Client: My target is a bacterial cyclophilin TM1367-like domain-containing protein, or possibly one domain of it: MAPRLRLRIGEVEAVVELNETETARALYESAPFESVAETWGDEVYFSTPVSKGLEEGHAKEVVELGEVGYWPPGRAMCLFFGPTPVSGPGEIRPASAVTIVGRLVTDPEELRKVKDGDPIKVEREEG

My starting antibody Fv is: VH: QVQLVQSGAEVKKPGASVKVSCKAFGYTLNKGYMHWVRQAPGQGLEWVGWIPLSLAITNYAQKFQGRVTMTRDTSISTAYMELSRLRSDDTAVYYCARDWGRDLGREIWGQGTMVTVSS VL: DIQMTQSPSSVSASVGDRVTIACRASESVYDLLNWYQQRPGKAPQLLIYAATRLRSGVPSRFSGSGSGTDFTLTINSLQPEDFATYYCQQLNEPPLTFGGGTKLEIK

This is the structural model for those sequences.
Amino acid sequence: MAPRLRLRIGEVEAVVELNETETARALYESAPFESVAETWGDEVYFSTPVSKGLEEGHAKEVVELGEVGYWPPGRAMCLFFGPTPVSGPGEIRPASAVTIVGRLVTDPEELRKVKDGDPIKVEREEG
Amino acid sequence: QVQLVQSGAEVKKPGASVKVSCKAFGYTLNKGYMHWVRQAPGQGLEWVGWIPLSLAITNYAQKFQGRVTMTRDTSISTAYMELSRLRSDDTAVYYCARDWGRDLGREIWGQGTMVTVSS
Amino acid sequence: DIQMTQSPSSVSASVGDRVTIACRASESVYDLLNWYQQRPGKAPQLLIYAATRLRSGVPSRFSGSGSGTDFTLTINSLQPEDFATYYCQQLNEPPLTFGGGTKLEIK
Repeated sequence: MAPRLRLRIGEVEAVVELNETETARALYESAPFESVAETWGDEVYFSTPVSKGLEEGHAKEVVELGEVGYWPPGRAMCLFFGPTPVSGPGEIRPASAVTIVGRLVTDPEELRKVKDGDPIKVEREEG
Repeated sequence: QVQLVQSGAEVKKPGASVKVSCKAFGYTLNKGYMHWVRQAPGQGLEWVGWIPLSLAITNYAQKFQGRVTMTRDTSISTAYMELSRLRSDDTAVYYCARDWGRDLGREIWGQGTMVTVSS
Repeated sequence: DIQMTQSPSSVSASVGDRVTIACRASESVYDLLNWYQQRPGKAPQLLIYAATRLRSGVPSRFSGSGSGTDFTLTINSLQPEDFATYYCQQLNEPPLTFGGGTKLEIK
């Protein structure tokens, strides 16, 4: 079973299925941790204990709905549920390139309920 | 008016410690990151480390690992950098710089704190 | 550590000139690159982020280009207030290293 993280973000719960990147593994191993959600268009992001650069072969400048990224300038996990302020028509564009570390299992539209400043608890979910 | 005001210049002997403060005015220190950067006289900029302001989980350049501690006190809107076991080559201006995460264009810098290490 | 190499280390120019400053990373930093201006005796100020994006309030005569390992800062129609030292910084992987700087002096 692919490793999973459970995110409790204010009143919202989300589950992320992590891929096989070294960055995803580092995120899994860093849990549990707490953080604070920030919103930016249809993106929720939050700082993590992981400090890595972009991972070769997994960096993207445009992402798909429900993909989960890691953003080195903020040491942040990024949850994409729609366009950001810098997105062009029909695309989802982060502020700068991210490593794709997984995808949301939870319906991405649930993240629209997240407010800037909501507390986050990140925990491993045993499969 | 958002600004970062740093503590005053310090003169220290080798082996001592210094703690530089960086006080925020016009906002709270609860989001984004505080970076610390130093500049030896006549030299370029050197990144020392950073602290996420929502969490106290730090990351330091390897060169400073074990000698530097970065903290923040949100109740007084102040971040700190403490450098121990000072050497003469630690003589530099130490800057705090704040970013706001995704709002990349909003980075601001403190005025700098001169730390002189001499015998 | 990612090494950031700036060239030239200094340049003399006249008001109205076009100046280019290069920054090369020892490995790809993608678009995770900032440019800073530092006037004598002052703190650095952010000019350009994400390699090409101009900070609000920075004059349009400044521009950034490049991605990966090779980046350029260009100043068109140099003004008296532009005489300063310029630094690049990569933000891909800690330590978040700076280039050695380029001092721009009046001819």

Where does it sit?

Consultant: Across a largely aromatic pocket of Trp40, Tyr45, Trp71 and Ala95, and the neighbouring Pro72–Gly74 helical turn. The site also has acidic residues: Glu38, Glu43, Glu61 and Asp116. All structures and binding effects here are computed, with nothing measured in an assay. H: and L: mark the antibody's heavy and light chains, target residues have no prefix, and numbering is sequential along each chain.

Client: H:Lys31 touches Glu38 and pairs with Asp116, while L:Asn92 hydrogen-bonds to the Leu54 backbone. How does H:K31Y with L:N92Y compare with the start?

Consultant: It probably underperforms by a wide margin. No reliable binding arrangement emerges, so contacts cannot explain why. The start remains our baseline, which changes only when a design improves on it.

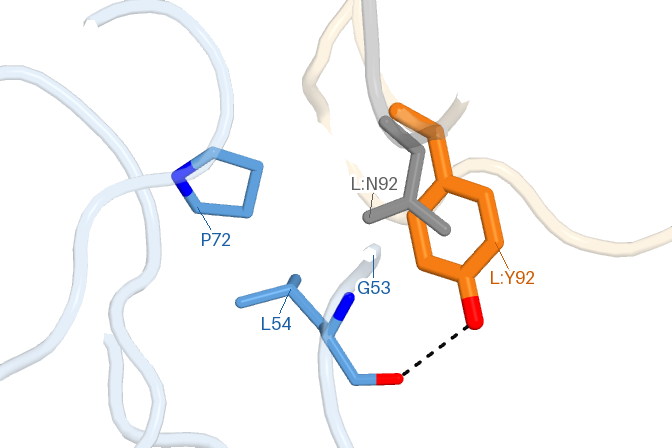
L:N92Y near Gly53, Leu54 and Pro72, with the old side chain gray, the new orange and the target blue. These views use one predicted model apiece and draw its polar contacts as dashes; some don't hold up in repeat predictions, and the text doesn't count them.

Client: H:Arg102, in CDR-H3, occupies the pocket and pairs with Glu43. Would H:R102Y plus L:N92I improve the binder?

Consultant: Probably not; it looks worse. H:Tyr102 reaches Cys78 and Pro94 but trades the salt bridge for a hydrogen bond. L:Ile92 loses the bond to Leu54. Either could be responsible.

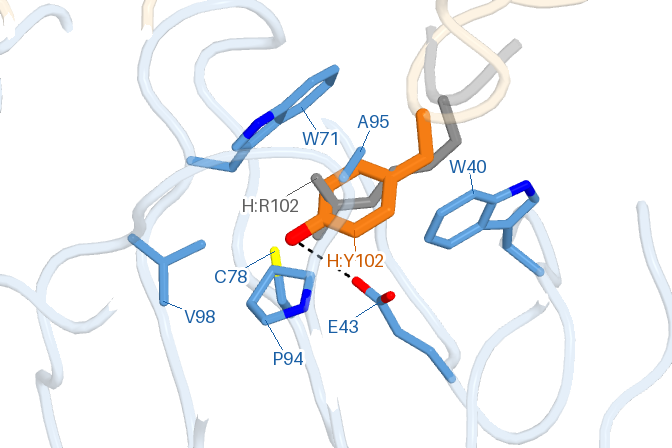
H:R102Y among Trp40, Glu43, Trp71, Cys78 and Pro94.

Client: H:Ser54, in CDR-H2, touches Val36. True or false: H:S54R with H:R102K leaves binding about equal?

Consultant: False; predicted binding is far better, making this the baseline. H:Arg54 bonds to the Ala37 backbone, touches Glu38 and takes over the Asp116 salt bridge from H:Lys31. H:Lys102 keeps the pocket contacts, and H:Asp103 gains a hydrogen bond to Trp40. Arginine plausibly suits that acidic patch, though neither substitution is isolated.

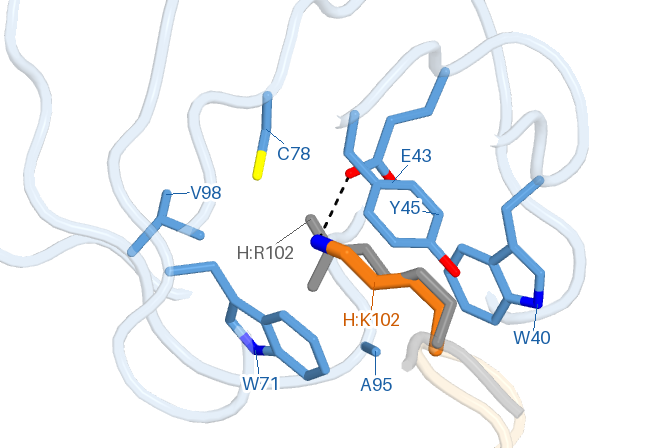
H:R102K among Trp40, Glu43, Tyr45 and Trp71.

Client: L:Asp31, in CDR-L1, bonds to the Ala97 backbone close to Glu61. Might L:D31N bind more poorly?

Consultant: No; it is expected to bind better, and becomes the baseline. L:Asn31 keeps that bond and rests against Glu61. Removing the repulsion between two acids likely explains the gain.

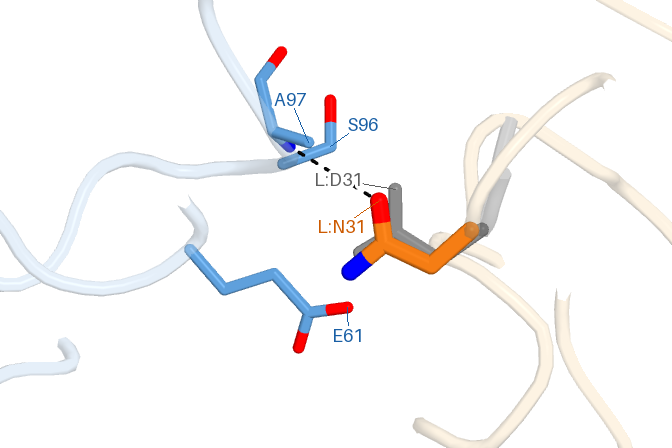
L:D31N beside Glu61, Ser96 and Ala97.

Client: H:Pro52 grazes Ser47 and Arg75, while L:Leu32 nestles against Leu54, Pro72 and Pro73. Do H:P52N and L:L32A tighten or loosen binding?

Consultant: They loosen it greatly, by the prediction. H:Asn52 bonds to Ser47, but L:Ala32 makes no lasting contact. Lost hydrophobic packing is the likelier cause.

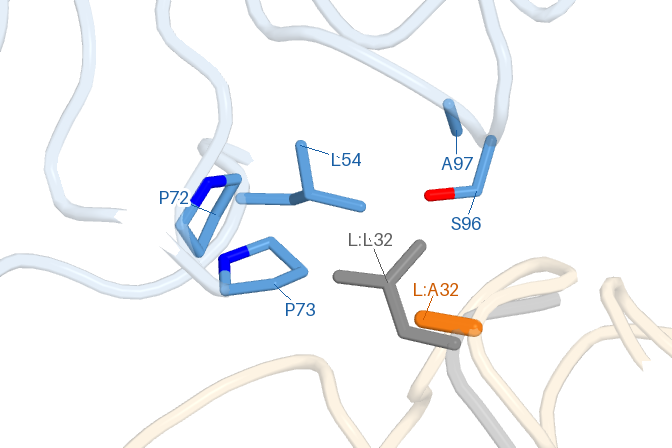
L:L32A beside Leu54, Pro72 and Pro73.

Client: H:Lys102 pairs with Glu43, and L:Glu93 touches Gly53. Is H:K102L with L:E93S tighter or looser than the baseline?

Consultant: Neither; modelled affinity is about the same. H:Leu102 keeps the pocket packing and backbone bond to Tyr45, while L:Ser93 loses touch with the target. The Glu43 salt bridge seems dispensable.

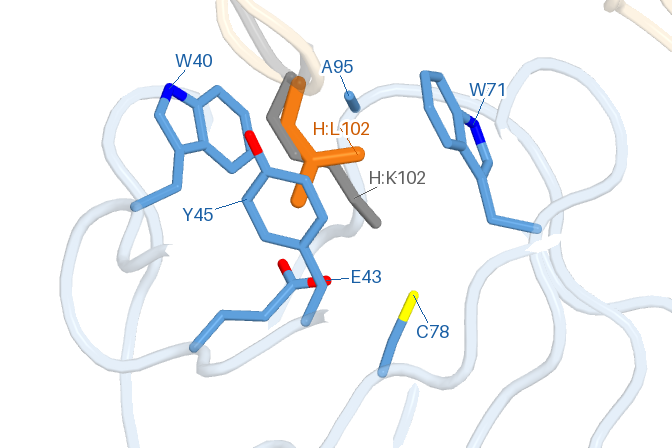
H:K102L among Trp40, Glu43, Tyr45 and Trp71.

Client: H:Asp103 hydrogen-bonds to Trp40. How do you rate H:D103W?

Consultant: It probably underperforms the baseline. H:Trp103 lies against Trp40 and Pro85 without that bond, and L:Asn31 loses its contacts. The bulk may shift the antibody's seating.

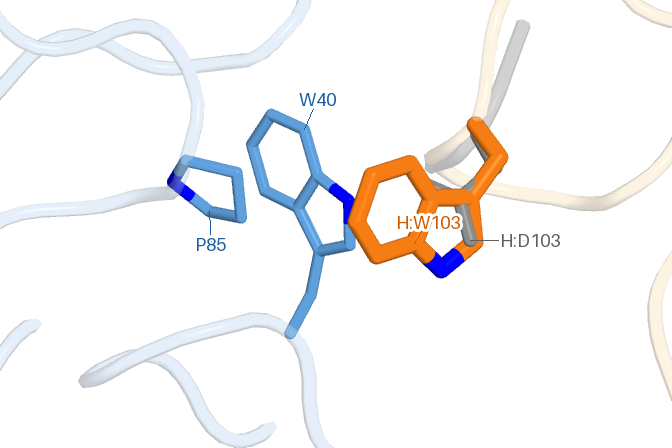
H:D103W beside Trp40 and Pro85.

Client: H:Lys102 pairs with Glu43, and L:Asn31 touches Glu61. Would H:K102L with L:N31D help?

Consultant: Probably not; the prediction is worse. Leucine retains the pocket packing, but L:Asp31 again faces Glu61 with a like charge. The earlier L:D31N comparison points to that repulsion.

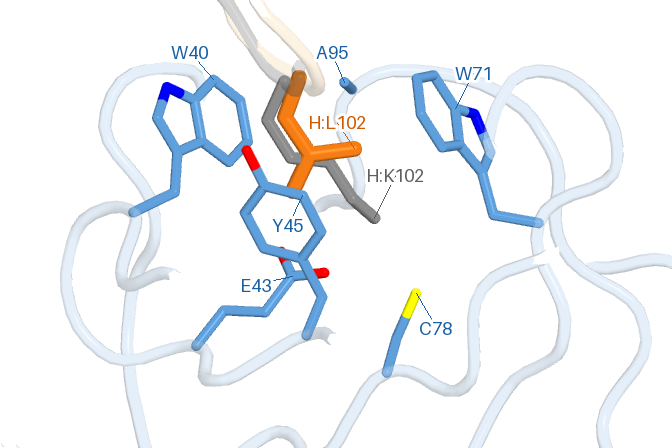
H:K102L with Glu43, Tyr45 and Ala95.

Client: H:Gly32 only brushes Glu38, while H:Lys102 sits in the pocket. H:G32Y with H:K102W binds about as well as the baseline: true or false?

Consultant: False; computed binding is worse. H:Tyr32 makes little contact. H:Trp102 reaches more residues but loses the salt bridge and the backbone bond to Tyr45, suggesting that a large ring displaces the loop.

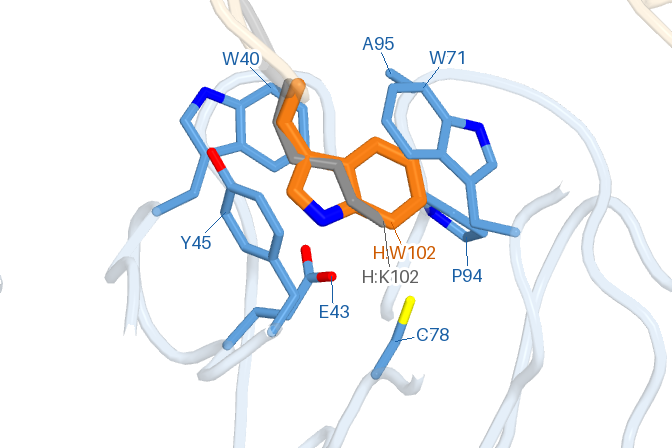
H:K102W among Trp40, Tyr45, Cys78 and Pro94.

Client: H:Asp103 bonds to Trp40, and L:Leu91 touches Pro73. Might H:D103G with L:L91W bind more poorly?

Consultant: Yes, poorer binding is expected. L:Trp91 finds no new partner, H:Gly103 disengages, and the flanking residues lose the Tyr45 bond and a Trp71 contact. Glycine may slacken CDR-H3, or tryptophan may crowd it.

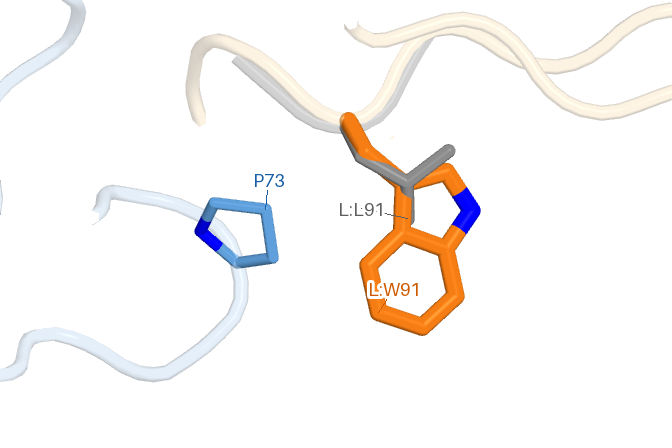
L:L91W beside Pro73.

Client: H:Leu55 touches Ser35, and H:Lys102 pairs with Glu43. With H:L55T and H:K102L, is binding tightened or loosened?

Consultant: Seemingly neither, as modelled. H:Thr55 adds contact with Val36 and a bond to Ser47, while the Glu43 salt bridge and H:Tyr33's bond to Ser47 disappear. Gains and losses may cancel.

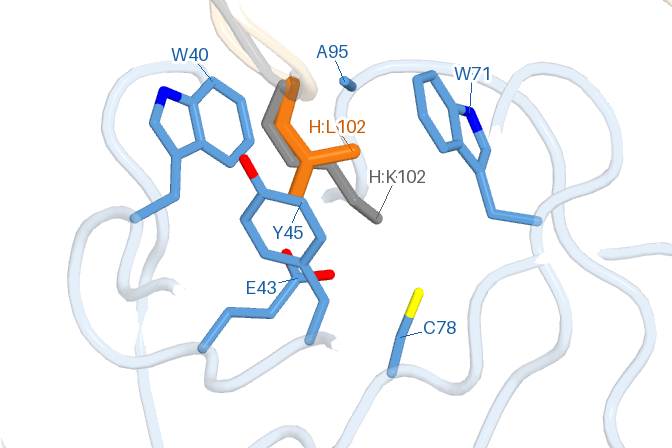
H:K102L amid Trp40, Glu43 and Trp71.

Client: H:Pro52 skims Ser47 and Arg75, and H:Lys102 holds the pocket. Is H:P52N with H:K102L a tighter or looser binder?

Consultant: Tighter, in the prediction, and both substitutions enter the baseline. H:Asn52 scarcely reaches Ser47, H:Leu102 keeps the packing, and some CDR-H2 contacts vanish. The contacts do not explain this gain.

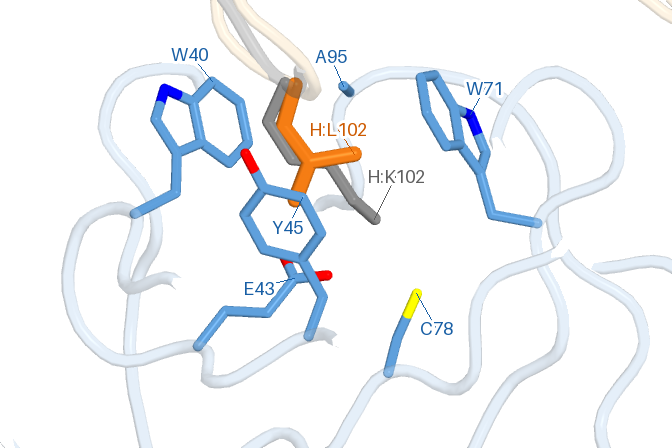
H:K102L beside Tyr45, Trp71 and Ala95.

Client: H:Leu102 bonds through its backbone to Tyr45, and L:Asn31 bonds to Ala97. Evaluate H:L102F with L:N31M.

Consultant: It probably falls far below the baseline. H:Phe102 reaches Cys78, L:Met31 merely grazes Glu61, and both hydrogen bonds go. Either larger side chain may fit poorly.

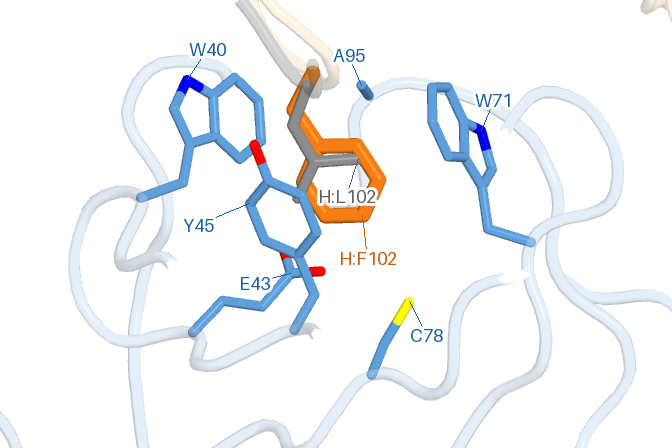
H:L102F among Tyr45, Trp71 and Cys78.

Client: L:Leu32 rests against Leu54, Pro72 and Pro73, and L:Glu93 against Gly53. Would L:L32W with L:E93Q be an improvement?

Consultant: Probably not; it looks far worse. No dependable placement is predicted, so crowding by tryptophan is only a guess.

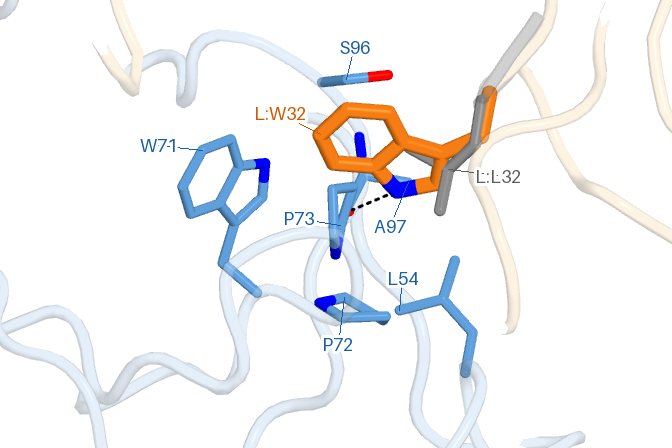
L:L32W near Leu54, Pro72 and Pro73.

Client: H:Trp100 hardly meets Tyr45, while H:Leu102 lies in the pocket. True or false: H:W100Y with H:L102K binds about like the baseline?

Consultant: True, as predicted, so the baseline stays. H:Tyr100 remains peripheral, and H:Lys102 restores the Glu43 salt bridge. The cost of burying a charge may offset that attraction.

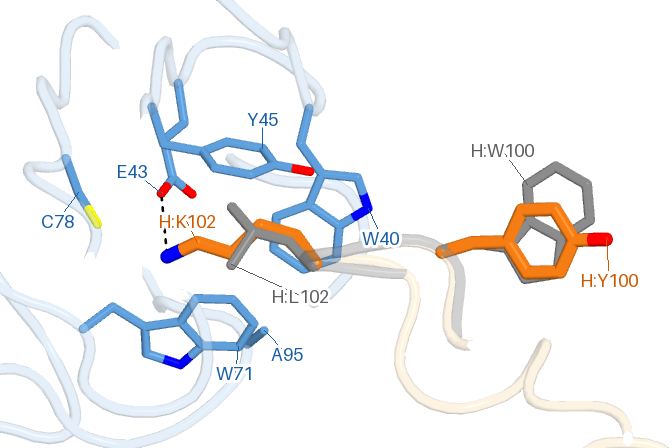
H:L102K and H:W100Y with Trp40, Glu43 and Tyr45.

Client: H:Tyr33 and H:Trp50 bond to the backbones of Gly74 and Pro73, respectively. Might H:Y33N with H:W50L weaken binding?

Consultant: No; predicted binding is similar. H:Asn33 only brushes Pro73, and H:Leu50 has no stable contact. The contacts leave this tolerance unexplained.

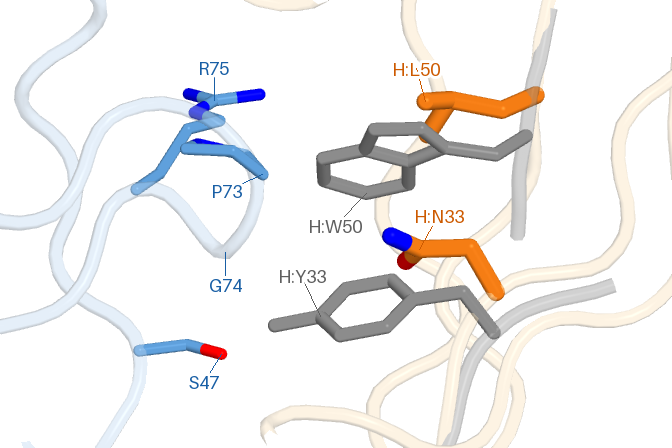
H:Y33N and H:W50L near Ser47, Pro73, Gly74 and Arg75.

Client: Which design ranks best overall?

Consultant: The one carrying H:P52N, H:S54R, H:R102L and L:D31N, predicted to bind far better than the start, with a confidently modelled interface: VH: QVQLVQSGAEVKKPGASVKVSCKAFGYTLNKGYMHWVRQAPGQGLEWVGWINLRLAITNYAQKFQGRVTMTRDTSISTAYMELSRLRSDDTAVYYCARDWGLDLGREIWGQGTMVTVSS VL: DIQMTQSPSSVSASVGDRVTIACRASESVYNLLNWYQQRPGKAPQLLIYAATRLRSGVPSRFSGSGSGTDFTLTINSLQPEDFATYYCQQLNEPPLTFGGGTKLEIK

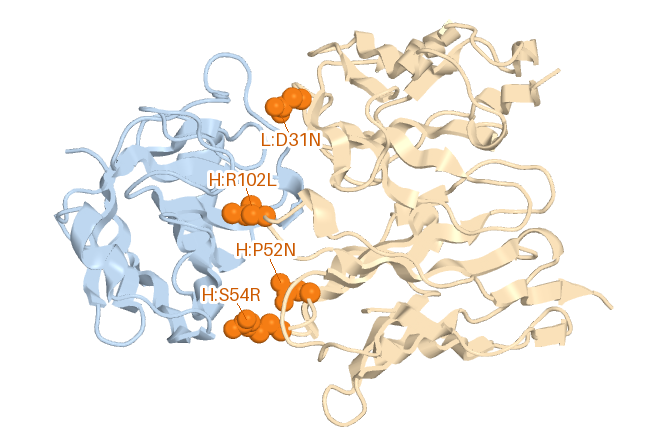
The final complex, with the target pale blue, the antibody pale orange and the substituted side chains as orange spheres.

Client: What does this target want from a binder?

Consultant: The predictions favor leucine or lysine at H:102, filling the aromatic pocket while keeping the backbone bond to Tyr45, with H:Leu104 alongside. They favor designs with positive H:Lys31 and H:Arg54 at Glu38 and Asp116, neutral L:Asn31 beside Glu61, medium-sized hydrophobic L:Leu32 against Leu54 and the prolines, and L:Asn92 bonding to the Leu54 backbone. H:33 and H:50 appear more forgiving.

They disfavor aspartate at L:31 and tryptophan at H:103. Aromatic rings at H:102, glycine at H:103, and much smaller or larger side chains at L:32 also look worth avoiding, though that evidence comes only from paired substitutions.